# A minibinder against a biofilm growth-associated repressor

A helical glutamine stands at the middle of this site on the biofilm growth-associated repressor from Chloroflexota, flanked by small residues and a tyrosine, with charged side chains farther out. The binder is a 65-residue minibinder. All structures and outcomes here come from computational prediction, and none is measured.

Target sequence: MRDENQEPVAALFKALMHPTRIAILDLLREGAQCVCHLEAALDVRQAYVSQQLSVLREAGLVEDERDGLNVYYRVLKPEVYALLDRARAITGTQPMSPLASDQKEACPCPKCASSTLEKQSLERNR

Starting binder sequence: DEYLYNKFKEFDDIYDAYYFAYKYLSILFNGTDDIAELPPEDLSEEQLKIYDSVIDLAEYVMENQ

That glutamine is target Gln51. In the starting model, the binder's second helix lays Tyr15, Tyr18, Tyr19 and Tyr22 across the site, the following loop reaches target Lys14 and His18, and the third helix faces target Arg45 and Tyr48. Each mutant is made from the running best and compared with it, and all edits are in the binder.

## p.Ile35Gln + p.Pro40Leu

The variant p.Ile35Gln + p.Pro40Leu has lower predicted affinity than the running best, here the starting design. Loop residue Ile35 rests against target Ser54, Val55 and Glu58 and makes a backbone hydrogen bond to target Gln51. Glutamine trades these for hydrogen bonds to Ser54 and Glu58, while Leu40 keeps proline's contact with target Tyr48. Lost nonpolar packing or a looser loop could be responsible.

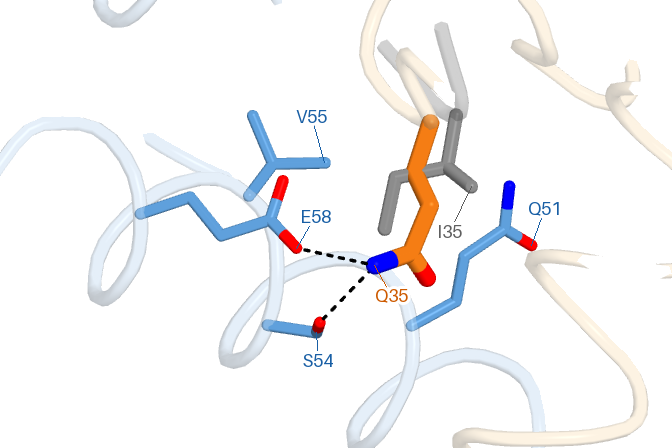
The p.Ile35Gln site, old side chain in gray and new in orange, with target Gln51, Ser54, Val55 and Glu58 in blue. The close-ups each come from a single predicted structure, whose polar contacts are dashed; the description keeps to bonds found in a majority of the models.

## p.Tyr51Asn

Once p.Tyr51Asn is introduced, the predicted interaction weakens sharply. Tyr51, on the third helix, lies against target Tyr48 and hydrogen-bonds to target Gln51. The mutant cannot be placed reliably on the target. Asparagine is probably too short to do both jobs.

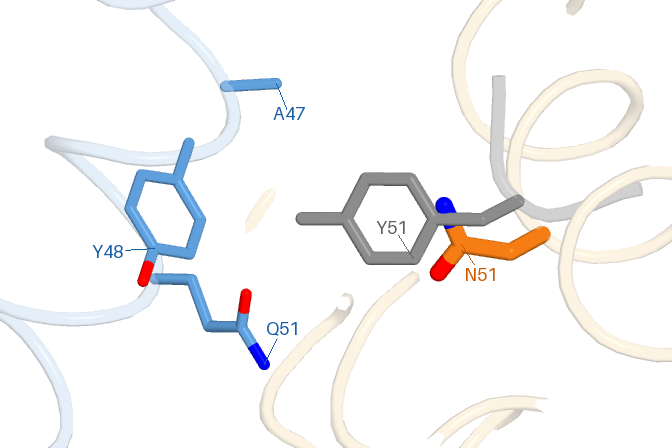
The p.Tyr51Asn edit with target Ala47, Tyr48 and Gln51.

## p.Lys23Ser + p.Asp56Met

For p.Lys23Ser + p.Asp56Met, the computed outcome is strongly negative for binding. Lys23 on the second helix forms a salt bridge with target Glu58, and Asp56 on the third with target Arg45. Both replacements are uncharged, and no dependable binding arrangement emerges. Charge pairing likely matters, although the separate costs are unknown.

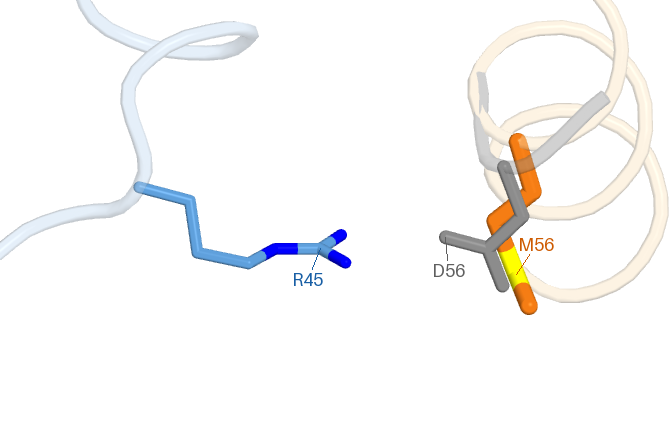
The p.Asp56Met edit beside target Arg45.

## p.Tyr22Phe

With p.Tyr22Phe, predicted binding improves. Tyr22, on the second helix, hydrogen-bonds to target Ser50 and the backbone of target Ala47 and Gln51. Phenylalanine gives up those bonds but keeps the ring against Ser50 and Gln51. Burying the hydroxyl may cost more than its bonds repay. This mutant becomes the running best.

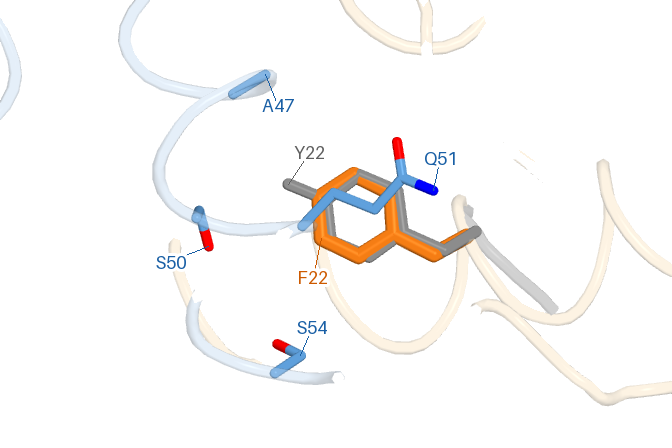
The p.Tyr22Phe edit with target Ala47, Ser50, Gln51 and Ser54.

## p.Glu37Lys + p.Asp52Leu + p.Ile55Val

As a result of p.Glu37Lys + p.Asp52Leu + p.Ile55Val, predicted affinity decreases. Reversing the charge at loop position 37 ends a salt bridge with target Lys14. On the third helix, Leu52 only grazes target Arg45, losing aspartate's salt bridge there and its hydrogen bond to target Tyr48. Val55 still meets target Ala47 but no longer reaches Arg45. Any of these losses could contribute.

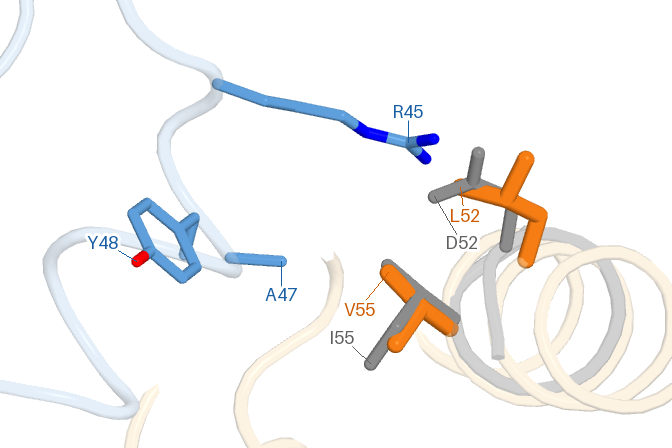
The p.Ile55Val and p.Asp52Leu edits with target Arg45, Ala47 and Tyr48.

## p.Pro39Glu

The variant p.Pro39Glu roughly matches the running best in predicted affinity. In the loop, proline's packing against target His18 gives way to a hydrogen bond. Binder Tyr19 gains contact with target Arg57, but binder Ile35 loses its links to target Gln51, Ser54 and Glu58. Gains and losses may cancel, and the edit is not kept here.

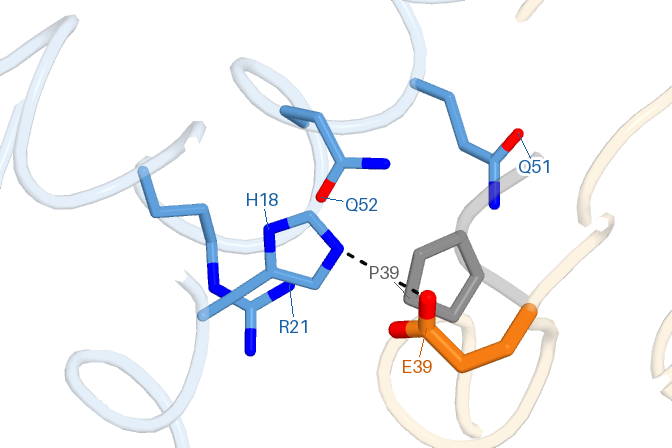
The p.Pro39Glu edit with target His18, Arg21, Gln51 and Gln52.

## p.Phe22Leu + p.Asp42Phe

Once p.Phe22Leu + p.Asp42Phe is introduced, the modelled interaction becomes much weaker. The edits remove the ring lying against target Ser50 and Gln51, along with a loop aspartate that hydrogen-bonds to target His18. The mutant's position on the target is uncertain, and this pair alone cannot show which loss matters more.

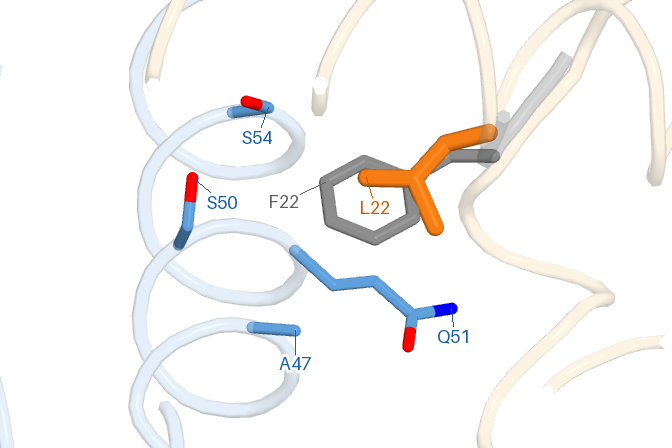
The p.Phe22Leu edit with target Ala47, Ser50, Gln51 and Ser54.

## p.Tyr19Thr

The computed effect of p.Tyr19Thr on binding is strongly negative. From the second helix, Tyr19 covers target Ser54 and Glu58 and hydrogen-bonds to the latter. Threonine merely brushes target Ser54 and Arg57. It also carries a hydroxyl, but apparently lacks the reach and surface needed here.

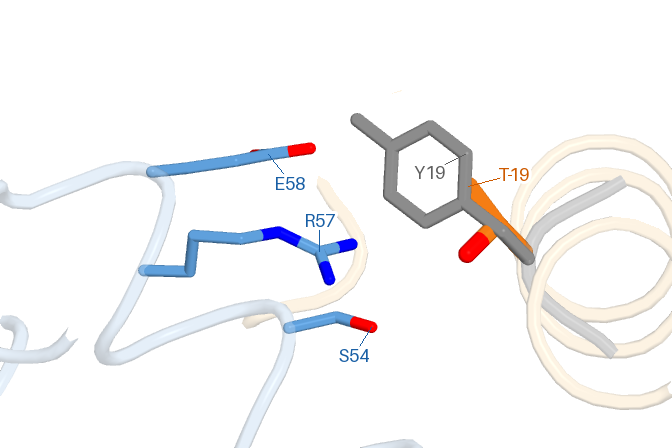
The p.Tyr19Thr edit with target Ser54, Arg57 and Glu58.

## p.Tyr15Asn + p.Leu48Gln

With p.Tyr15Asn + p.Leu48Gln, predicted binding deteriorates greatly. Tyr15 nestles against target Val35, Gln46 and Val71 and hydrogen-bonds to Gln46, whereas asparagine retains only a faint contact with Val71. Binder Tyr18 also loses its bond to Gln46. On the third helix, Gln48 gives up only a marginal contact with target Tyr48. Uncovering the valines is the likelier cause, though it is not isolated.

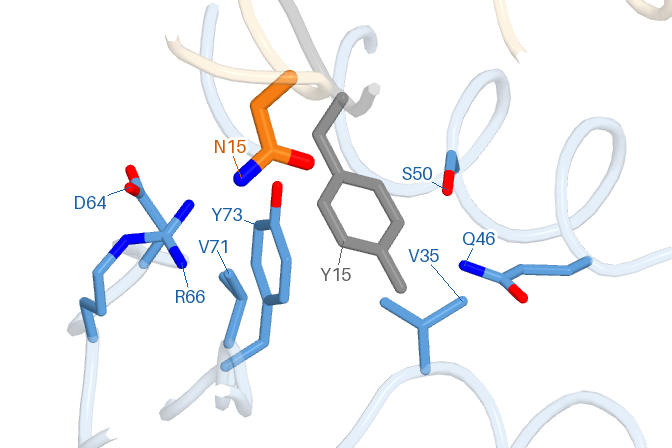
The p.Tyr15Asn edit with target residues including Val35, Gln46 and Val71.

## p.Asp34Glu + p.Pro39Glu + p.Glu63Lys

As a result of p.Asp34Glu + p.Pro39Glu + p.Glu63Lys, predicted affinity increases. Loop residue Glu34 preserves the salt bridge with target Lys14, and Glu39 now hydrogen-bonds to both target His18 and Tyr48. Position 63, on the third helix, has no lasting target contact before or after. Since p.Pro39Glu alone is about neutral, the gain appears to need at least one accompanying edit. All three are carried forward.

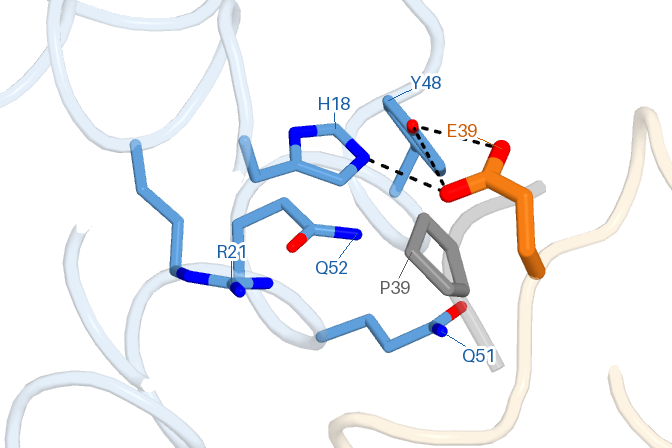
The p.Pro39Glu edit with target His18, Arg21, Tyr48, Gln51 and Gln52.

## p.Phe22Gln

The variant p.Phe22Gln falls below the running best in predicted affinity. Phe22 now spans target Ala47, Ser50 and Gln51. Glutamine stays against Gln51 and hydrogen-bonds to the Ala47 backbone, but leaves Ser50. Binder Leu38 and Tyr51 also lose contacts with target Gln51. The new bond seems a poor substitute for the ring's broad surface.

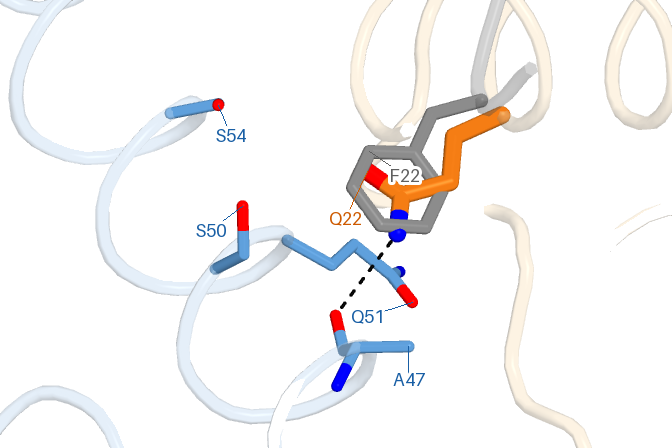
The p.Phe22Gln edit with target Ala47, Ser50, Gln51 and Ser54.

## p.Leu48Gln + p.Asp52Trp

Once p.Leu48Gln + p.Asp52Trp is introduced, the predicted interaction strengthens. Trp52 lies against target Arg45 in place of aspartate's salt bridge, and binder Ile55 shifts its contact from Arg45 to target Ala47. An indole can pair favorably with arginine's flat, charged group, which may explain the gain. Gln48 makes no persistent target contact, but an indirect contribution remains possible. Both edits join the running best.

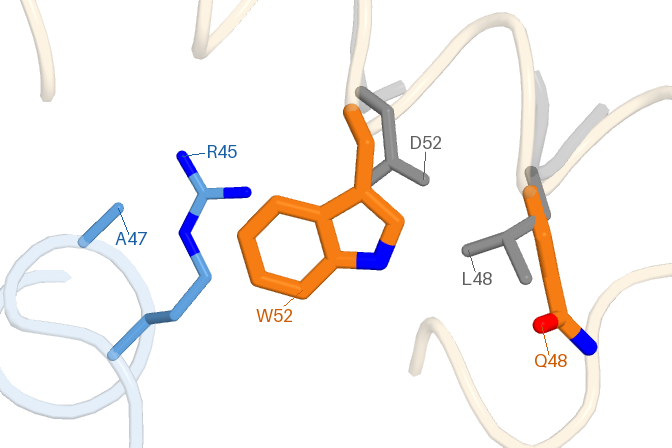
The p.Asp52Trp and p.Leu48Gln edits with target Arg45 and Ala47.

## p.Tyr18Gln + p.Phe22Glu + p.Ile35Gln

For p.Tyr18Gln + p.Phe22Glu + p.Ile35Gln, computed binding is far poorer. Tyr18 hydrogen-bonds to target Gln46 and, with Phe22 and Ile35, covers target Ala47, Ser50, Gln51 and Val55. The mutant has no trustworthy placement. Making this whole surface polar plausibly removes the core of the interface.

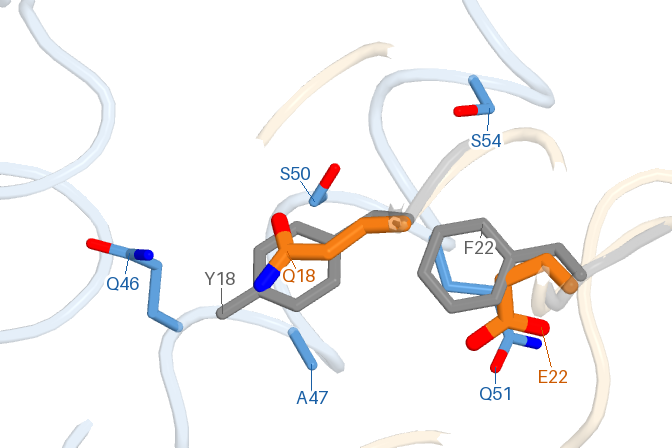
The p.Phe22Glu and p.Tyr18Gln edits, laid onto the earlier design's pose, with target Gln46, Ala47, Ser50, Gln51 and Ser54.

## p.Phe22Lys

With p.Phe22Lys, predicted binding deteriorates sharply. Lysine keeps the contact with target Gln51 but not those with Ala47 and Ser50, and neighboring binder Tyr18 lets go of target Gln46. A flexible, charged chain probably suits this uncharged patch poorly.

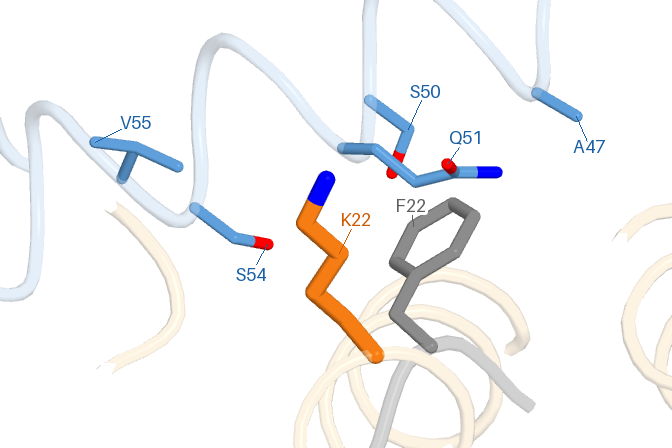
The p.Phe22Lys edit with target Ala47, Ser50, Gln51, Ser54 and Val55.

## p.Glu39Gly

As a result of p.Glu39Gly, predicted affinity drops steeply. Glu39 hydrogen-bonds to target His18 and Tyr48 and leans on the latter, while glycine only skims target Gln51. Binder Glu41 takes over the hydrogen bonds without rescuing the outcome. Because proline is also tolerated earlier, lost side-chain contact or added loop flexibility may matter more than charge.

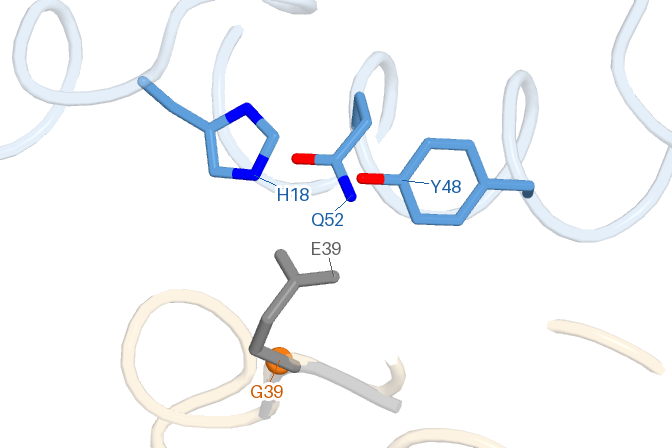
The p.Glu39Gly edit with target His18, Tyr48 and Gln52.

## p.Phe22Leu

The variant p.Phe22Leu has far lower predicted affinity than the running best. Leucine meets target Gln51 but loses Ala47 and Ser50, and binder Leu38 no longer rests against Gln51. Being nonpolar is evidently not enough, which suggests that the ring's flat shape matters.

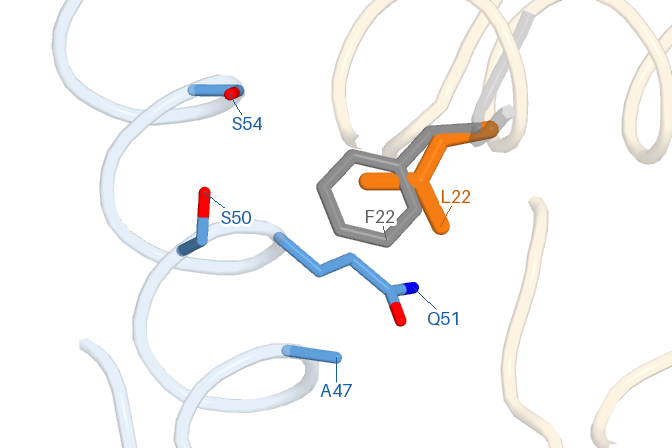
The lone p.Phe22Leu edit with target Ala47, Ser50, Gln51 and Ser54.

## p.Tyr19Phe + p.Glu39Gln

Once p.Tyr19Phe + p.Glu39Gln is introduced, the modelled interaction weakens greatly. Phe19 still covers target Ser54 and Glu58 but cannot hydrogen-bond to the latter. Gln39 keeps the bond to target His18 while ceding target Tyr48 to binder Glu41. Both edits are chemically modest and remove a polar contact, so either could account for the decline.

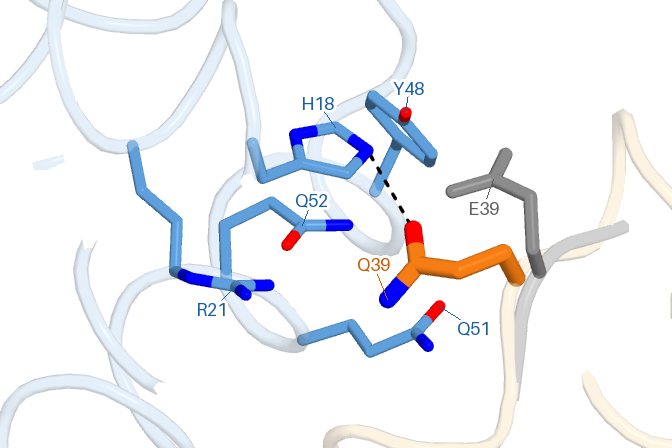
The p.Glu39Gln edit with target His18, Arg21, Tyr48, Gln51 and Gln52.

## p.Leu38Met + p.Glu39Lys + p.Ile55Thr

The computed outcome of p.Leu38Met + p.Glu39Lys + p.Ile55Thr is strongly negative for binding. The edits alter the loop leucine against target Gln51, reverse the charge facing target His18 and Tyr48, and put a smaller, polar residue opposite target Ala47. No reliable complex is predicted, and the individual effects remain unresolved.

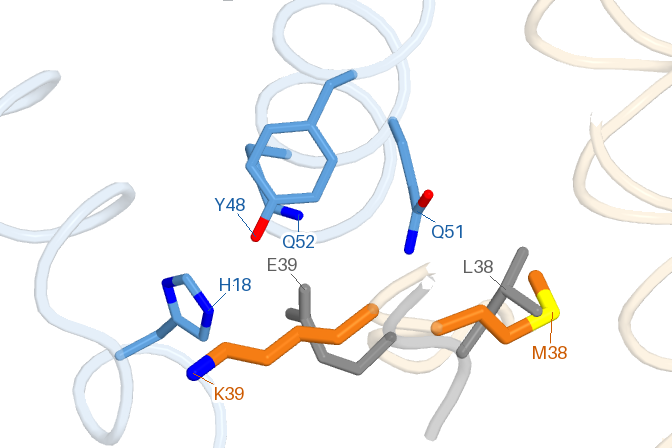
The p.Glu39Lys and p.Leu38Met edits with target His18, Tyr48, Gln51 and Gln52.

## The resulting design

The overall best carries p.Tyr22Phe + p.Asp34Glu + p.Pro39Glu + p.Leu48Gln + p.Asp52Trp + p.Glu63Lys. It is predicted to bind far better than the starting design, and its interface is modelled with confidence.

Final binder sequence: DEYLYNKFKEFDDIYDAYYFAFKYLSILFNGTDEIAELEPEDLSEEQQKIYWSVIDLAEYVMKNQ

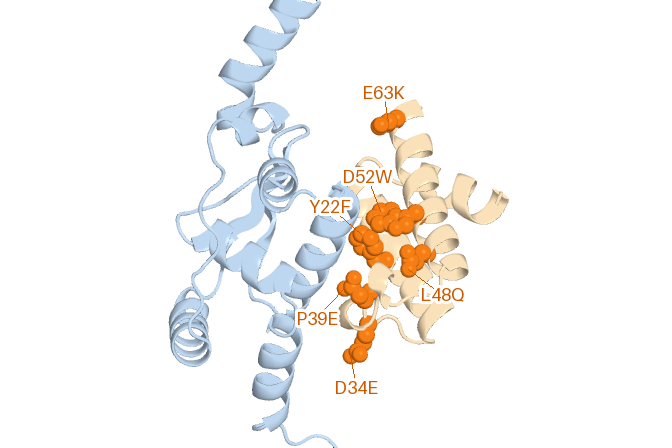
The whole final complex, target pale blue and binder pale orange, with side chains that differ from the start as orange spheres.

## What the target wants from a binder

The predictions favor an aromatic core. Binder position 22 does best with phenylalanine over target Ala47, Ser50 and Gln51. Tyrosine is favored at binder position 19, facing target Ser54 and Glu58, and at position 51, facing target Gln51. Binder Tyr15 and Tyr18, around target Gln46, and Ile35, against target Val55, also appear worth keeping, though they are edited only in combination.

Around that core, the favored design pairs opposite charges. Binder Glu34 and Glu37 meet target Lys14, Asp13 and Asp16 meet target Arg66, and Lys23 meets target Glu58. Target Arg45 takes binder Asp56 and Glu59, with Trp52 lying alongside. In the loop, binder Leu38 holds target Gln51, and Glu39 bridges target His18 and Tyr48.

The predictions argue against leucine, lysine or glutamine at binder position 22, short polar replacements for the interface tyrosines, and glycine at position 39. Combinations that strip several salt bridges also fare poorly, and a new hydrogen bond should not be expected to make up for lost packing.